The target is an effector-binding domain-containing protein from Pseudomonadota.

Target sequence: MDIKTTDPLTVLSAERRITLGEVATASAELCPAIEQEAQQHGMAISGPWIFVSHGLPQDACTAFRIEFCLPVSASGPYQGDFTLKTLAPMLCAAKQHIGPLRTLFSEGYGPLLQAITDAGHDFSGESREVYRRWHGPDAADNQIEIQFGLQR

Starting nanobody (VHH) binder, numbered sequentially along the chain: QVQLVESGGGSVQAGGSLRLSCAASGVTSSILQIGWFRQAPGKQREFVAAISIYFNSTYYADSVKGRFTITRDNAKNTMYLQMDSLKPEDTAVYYCNADAFDPDYILNDYWGQGTQVTVSS

Backbone model:
Amino acid sequence: MDIKTTDPLTVLSAERRITLGEVATASAELCPAIEQEAQQHGMAISGPWIFVSHGLPQDACTAFRIEFCLPVSASGPYQGDFTLKTLAPMLCAAKQHIGPLRTLFSEGYGPLLQAITDAGHDFSGESREVYRRWHGPDAADNQIEIQFGLQR
Amino acid sequence: QVQLVESGGGSVQAGGSLRLSCAASGVTSSILQIGWFRQAPGKQREFVAAISIYFNSTYYADSVKGRFTITRDNAKNTMYLQMDSLKPEDTAVYYCNADAFDPDYILNDYWGQGTQVTVSS
């Protein structure tokens, strides 16, 4: 578990209100569209995908807010189908998950949430997944950074 | 607080098929991933297959890809493992496993009691 404050980032983003079971379908539609929009507007991609969750639910049936954020280099105003904004700094507890998706919860989320609780921190309600390396769902060398926002 | 009950185990000759079932009860909406592990005598427990709710995807161990198929019936809270082209090395106790939230915001894993699968040559 690593306690840190994230850097602010300029992102091209889309927000949805969906369930956990709908995230994969939504990202498969939105991520290519956001990348295409960035290229069409001359925005250079400057970092990995960041999925920002607000009120990450404890079940598969509860809708929550999620933002699909692409870090970009942008100069000037944007008018288009998505939102260009600054993703704010977040005080968080973070853990790197290195492995396939099937172990993300048991080896990533579970130990991180336990460590946060054992340390006596309170959650802010924001969490993020940073897709630092992605070679498909079964790849043993995927690298996903899990971040839970903390209250001071 | 999830309970998992396996069924469908048994004995079969090599090349045969079996279908395992895992019935889930309790706070089943808290399940994020459900699947199967197996353990042969004197060996470590190993992953077989899973369904992720979060990623809306299925996963298979390399040793079972193309032979086993995992499916889910949400209305019955039941997961199935269709095992085709069985080999003697598939002989093991098969355990249903789920990753789920508990009421205290802790991700826990839950296990069934296991069902024996025996594949004779």

All structures and outcomes described here are computed predictions, and none has been verified by measurement.

## Trial 1: D109Q

The swap D109Q replaces a CDR3 aspartate that has no lasting contact with the target. If it is applied to the binder, binding is predicted to go up.

Binder Gln109 rests against Ser106 in a target helix, probably because the longer, neutral side chain reaches a surface that aspartate does not. The binder also gains backbone hydrogen bonds from Asp104 and Tyr105 to target Gln58, and its Phe55 meets target Phe105. This variant becomes the reference, the best design so far and the basis for further swaps.

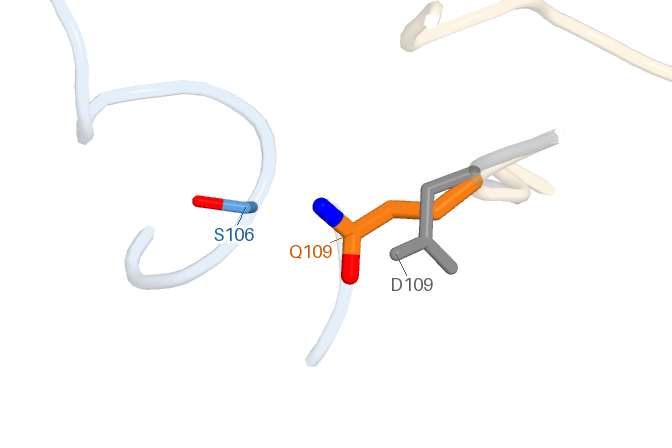
D109Q beside target Ser106, with the old side chain in gray, the new one in orange and the target in blue. The close-ups each come from a single predicted structure, whose polar contacts are dashed; a bond that most other predictions lack is treated as absent in the text.

## Trial 2: S29A and S52G

S29A alters a CDR1 serine that shares a backbone hydrogen bond with target Ala60, and S52G alters a CDR2 serine that grazes target Phe105. Put simply, the pair is predicted to make the binder stick far less tightly.

Binder Ala29 keeps the backbone bond, while Gly52 makes no stable contact. Binder Phe55 and Asp99 both lose target Phe105, although binder Tyr59 gains target Pro137. Glycine may loosen CDR2, but this trial cannot separate the swaps. Neither is kept.

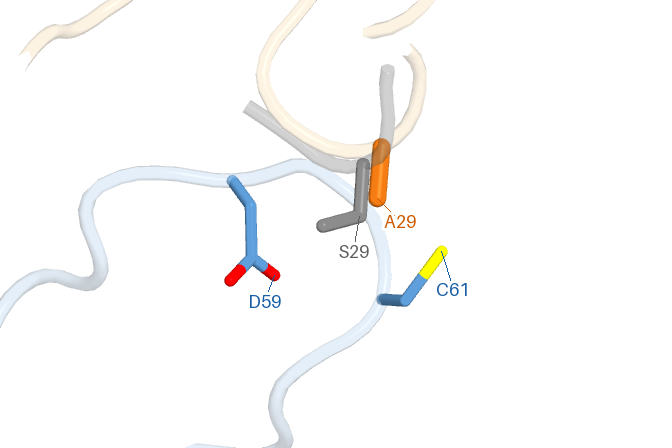
S29A with target Asp59 and Cys61.

## Trial 3: Y105F

Y105F removes the hydroxyl from a CDR3 tyrosine that hydrogen-bonds to the backbone of target Leu56 and lies against target Gln58, Leu113 and Phe123. Its predicted effect is improved target engagement relative to the reference.

Binder Phe105 keeps that packing and its backbone bond to target Gln58, and also nestles against target Leu56 and Phe148. This largely hydrophobic pocket appears to prefer a plain ring, even though the hydroxyl's bond is lost, as is the bond from binder Asp104 to target Gln58. Y105F is carried forward.

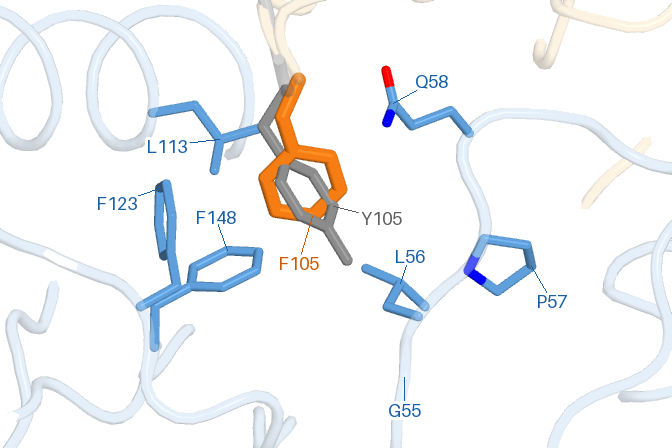
Y105F among target Leu56, Gln58, Leu113, Phe123 and Phe148.

## Trial 4: S29A

S29A is now made alone, at the serine whose backbone pairs with that of target Ala60. If it goes ahead, the variant is expected to match the reference as a binder.

The hydrogen bond persists, as it needs no side-chain hydroxyl. This points to S52G as the likelier cause of the loss in trial 2, although that swap is not tested alone. The reference keeps Ser29.

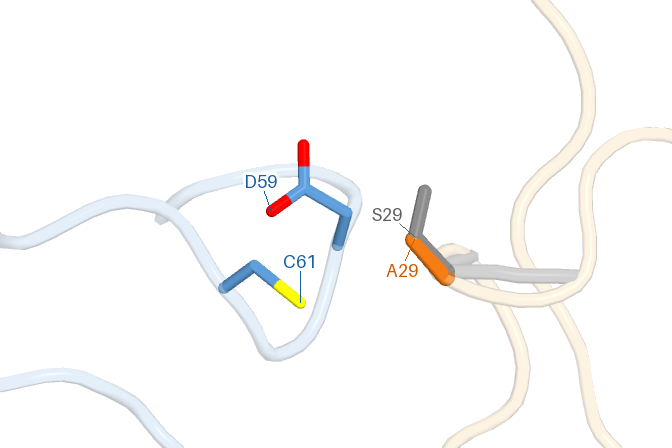
S29A near target Asp59 and Cys61.

## Trial 5: N56R

N56R replaces a CDR2 asparagine that only skims target Gly21, Ala24 and Thr25. For this variant, we would expect binding on par with that of the reference.

Binder Arg56 leans on target Gly21. These helix residues offer no negative charge to pair with arginine, which may be why it adds little. The swap is not adopted.

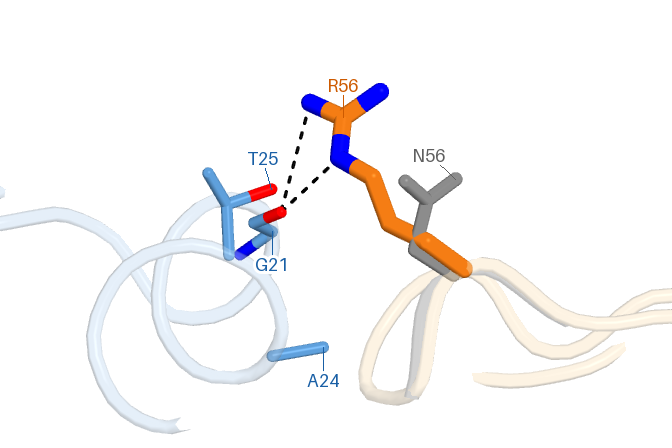
N56R with target Gly21, Ala24 and Thr25.

## Trial 6: L32I and F55N

L32I changes a CDR1 leucine that touches target Phe105, and F55N changes a CDR2 ring seated against target Leu101, Leu104 and Phe105. If both are applied, predicted binding goes down sharply.

Binder Ile32 still meets target Phe105, but binder Asn55 retains only target Leu101. Contacts shift elsewhere, with some gains, while binder Asp99 loses target Phe105 and binder Leu107 loses target Tyr109. A small polar amide probably covers the hydrophobic patch poorly, though L32I may contribute. Both swaps are dropped.

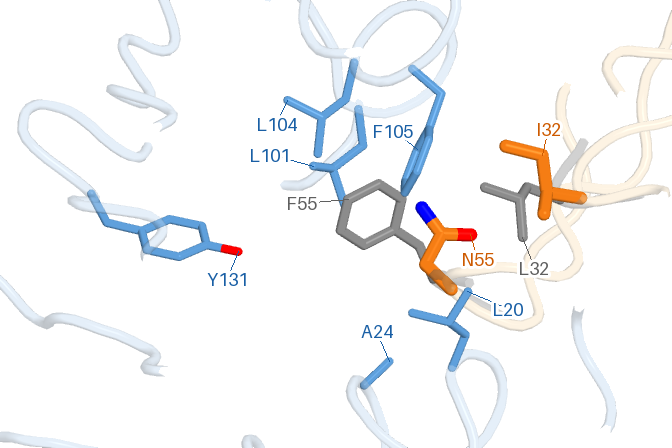
F55N and L32I with target residues including Leu101, Leu104 and Phe105.

## Trial 7: S29G and S30E

S29G and S30E alter adjacent CDR1 serines, the first backbone-bonded to target Ala60 and the second brushing target Gln58 and Asp59. In short, the modelled binder holds the target much less tightly.

Binder Gly29 loses its bond. Binder Glu30 hydrogen-bonds to the backbone of target Gln58 and Ala60 and presses against target Asp59, while binder Phe105 loses its backbone bond to target Gln58. The new bonds may not repay a shifted loop and neighbouring negative charges, but each swap's share is unresolved. The reference stands.

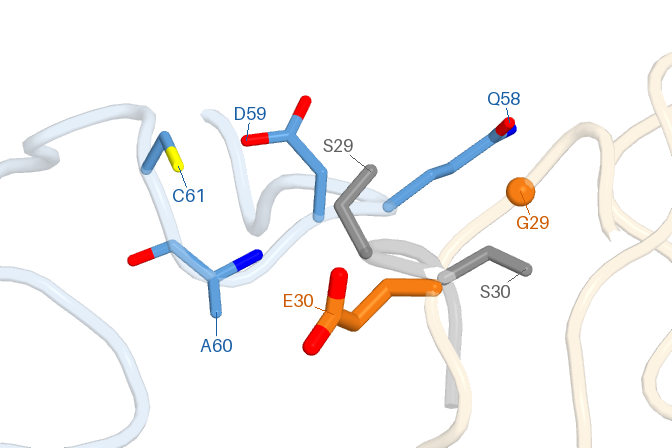
S30E and S29G beside target Gln58, Asp59, Ala60 and Cys61.

## Trial 8: Y54E

Y54E replaces a CDR2 tyrosine that lies against target Leu20, Val23 and Phe105 and hydrogen-bonds to target Glu129. If it goes ahead, the reference is predicted to be by far the better binder.

Binder Glu54 still touches target Leu20 and Phe105 but loses Val23 and Glu129. The likely reason is that an acid replaces a hydrogen-bond donor near a target carboxylate, while also offering less packing surface. The swap is discarded.

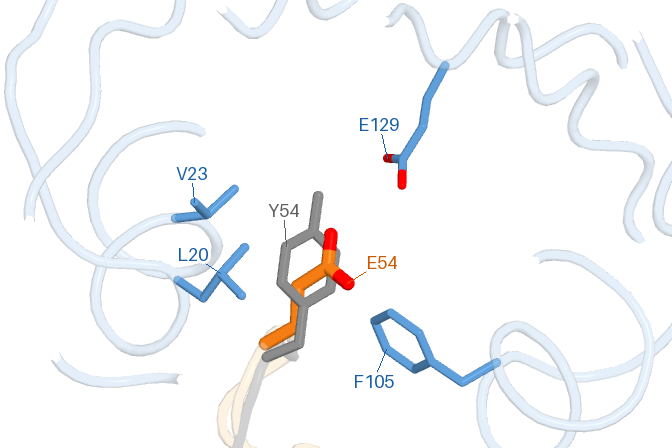
Y54E with target Leu20, Val23, Phe105 and Glu129.

## Trial 9: Y54R and S57I

Y54R changes the same tyrosine, the partner of target Glu129, and S57I changes a CDR2 serine with no persistent contact. For this variant, we would expect stronger binding than for the reference.

Binder Arg54 forms a salt bridge with target Glu129 and stays against target Val23 and Phe105, while binder Ile57 reaches target Pro137. Packing lapses between binder Gln33 and target Arg102, and between binder Phe101 and target Leu113. Charge pairing would fit trial 8, but the added hydrophobic contact could matter too, so neither swap takes sole credit. Both enter the reference.

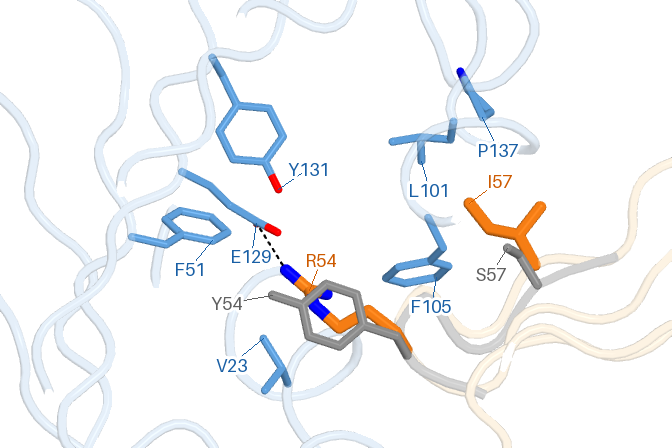
Y54R and S57I with target residues including Val23, Phe105, Glu129 and Pro137.

## Trial 10: Q33G

Q33G removes a CDR1 side chain that hydrogen-bonds to the backbone of target Arg102. If it is applied, binding is predicted to fall steeply.

Binder Gly33 has no regular partner, and binder Phe105 loses its backbone bond to target Gln58, although binder Phe101 regains target Leu113. The glutamine probably acts as an anchor, and glycine may also make the loop too flexible. The reference retains Gln33.

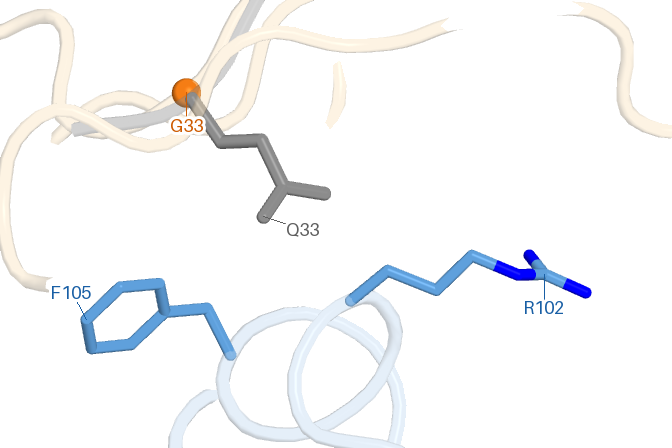
Q33G with target Arg102 and Phe105.

## Trial 11: R54Y and F105Y

R54Y and F105Y restore the starting tyrosines, replacing the arginine paired with target Glu129 and the ring in the pocket around target Leu113 and Phe148. Put simply, they are expected to make the binder stick less tightly.

Binder Tyr54 trades the salt bridge for a hydrogen bond. Binder Tyr105 bonds to the backbone of target Leu56 again but loses target Leu113 and Phe148, and binder Ile106 loses target Gln114. This agrees with trial 3 without establishing what binder Arg54 contributes alone. Neither reversal is kept.

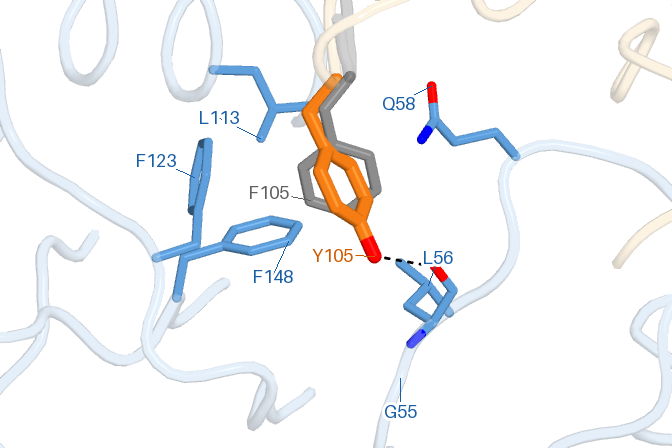
F105Y among target Leu56, Gln58, Leu113, Phe123 and Phe148.

## Trial 12: Y59W

Y59W enlarges a CDR2 ring that rests on target Leu101 and Arg102. If it goes ahead, the variant is predicted to equal the reference as a binder.

Binder Trp59 preserves those contacts and adds a hydrogen bond to target Asp138. That bond may merely replace one to water, giving little net benefit. The reference is unchanged.

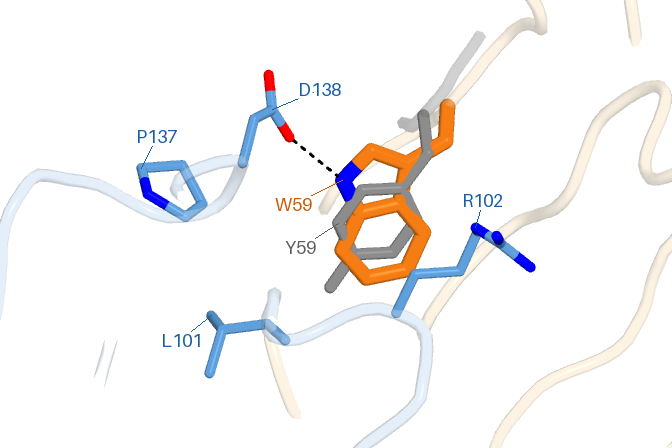
Y59W with target Leu101, Arg102, Pro137 and Asp138.

## Trial 13: S29G and Y59P

S29G alters the serine backbone-bonded to target Ala60, and Y59P replaces the ring on target Leu101 and Arg102. For this variant, we would expect binding level with that of the reference.

Binder Gly29 keeps the bond this time, suggesting that the loss in trial 7 involves S30E, alone or in combination. Binder Pro59 touches only target Arg102, but binder Ile57 takes up target Leu101 and binder Gln33 settles against target Arg102, which may compensate. Neither swap is carried forward.

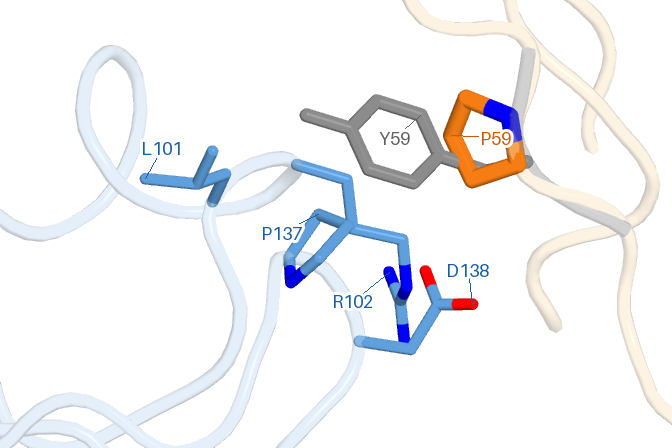
Y59P with target Leu101, Arg102, Pro137 and Asp138.

## Trial 14: F55Y

F55Y adds a hydroxyl to the CDR2 ring that covers target Leu101, Leu104 and Phe105. If it is applied, predicted binding goes down.

Binder Tyr55 keeps this packing and gains a hydrogen bond to target Glu129, while binder Ile106 loses target Gln114. The contacts do not clearly explain the decline. The hydroxyl may be costly to bury, or may compete with binder Arg54 for the carboxylate. The reference keeps Phe55.

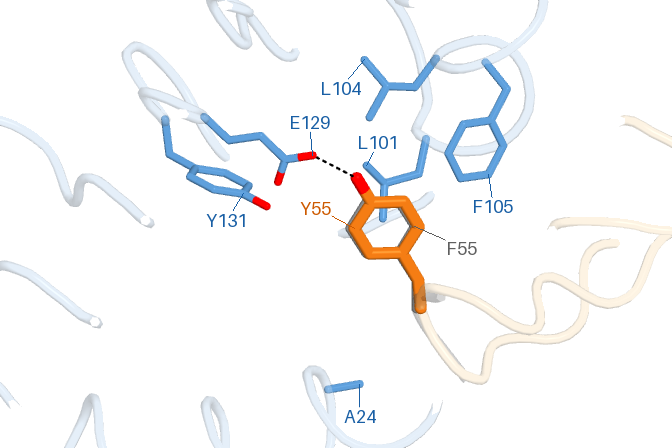
F55Y with target residues including Leu101, Leu104, Phe105 and Glu129.

## Trial 15: D102N

D102N neutralizes a CDR3 aspartate in glancing contact with target Gln58. In short, the binder is predicted to stick just as before.

Binder Asn102 remains equally marginal, so the charge here seems to matter little. Binder Leu107 loses target Tyr109 without evident cost. The swap is not retained.

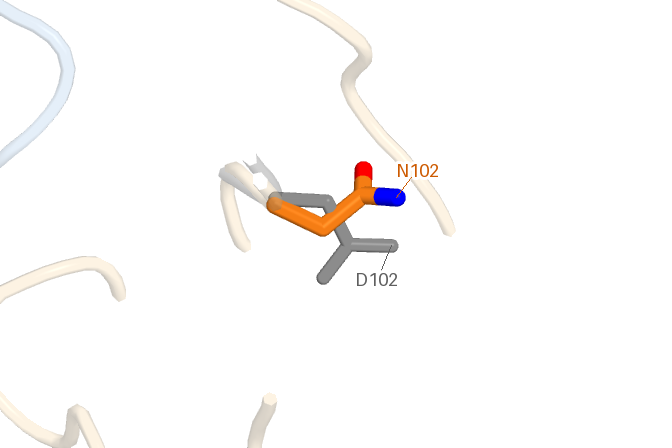
D102N, with no target residue close enough to be drawn.

## Trial 16: F101L

F101L replaces a CDR3 ring that lies against target Gln58. If it goes ahead, the reference is expected to remain the better binder.

The new leucine touches target Leu56 instead. Binder Ser30 gains target Gln58, but binder Ser29 loses its bond to target Ala60, and binder Phe105 loses both its bond and its packing with target Gln58. The ring at binder position 101 probably helps align CDR1 and CDR3 with this target loop. The swap is dropped.

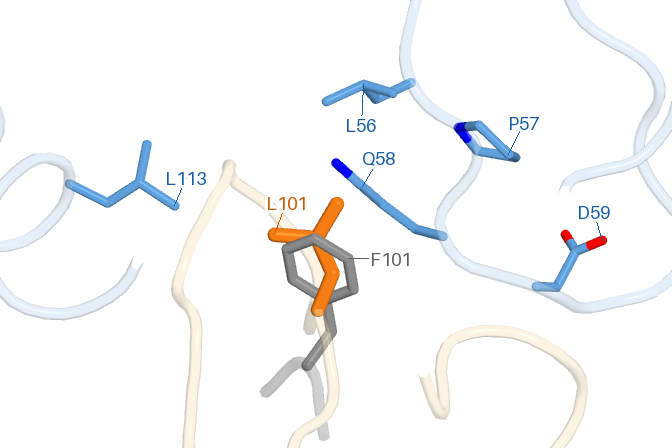
F101L with target Leu56, Pro57, Gln58, Asp59 and Leu113.

## Final design

The best design overall is the reference from trial 9, carrying Y54R, S57I, Y105F and D109Q. It is predicted to bind far better than the starting nanobody, and its interface is modelled with confidence.

Final sequence: QVQLVESGGGSVQAGGSLRLSCAASGVTSSILQIGWFRQAPGKQREFVAAISIRFNITYYADSVKGRFTITRDNAKNTMYLQMDSLKPEDTAVYYCNADAFDPDFILNQYWGQGTQVTVSS

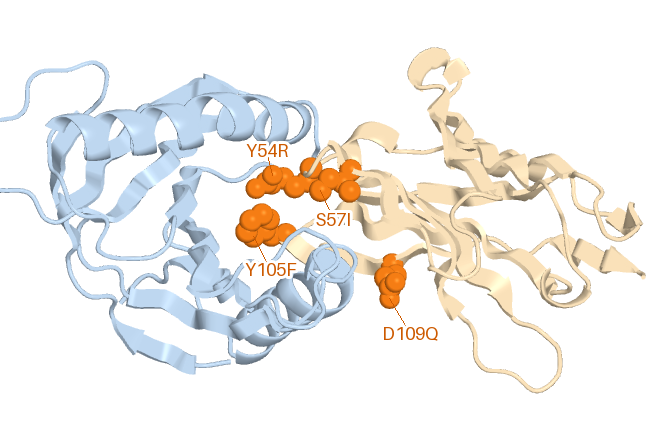
The final complex, with the target in pale blue, the binder in pale orange and side chains that differ from the start as orange spheres.

## What the target wants from a binder

In CDR3, the predictions favor phenylalanine at binder position 105, in the pocket of target Leu56, Leu113, Phe123 and Phe148. They also favor an aromatic ring at binder position 101 against target Gln58, and glutamine over aspartate at 109, beside target Ser106.

In the other loops, they favor phenylalanine at binder position 55, over target Leu101, Leu104 and Phe105, and glutamine at 33 to reach the backbone of target Arg102. Binder position 54 suits a large hydrogen-bond donor facing target Glu129, and the best combination tried is arginine there with isoleucine at 57. Binder positions 29, 56, 59 and 102 tolerate some change without predicted gain.

The predictions argue against an acid at binder position 54, a ring hydroxyl at 55 or 105, glycine at 33 and leucine at 101. S52G, S30E and F55N are also suspect, though only from paired swaps. At this target's hydrophobic patches, the predictions favor nonpolar packing over an extra hydrogen bond.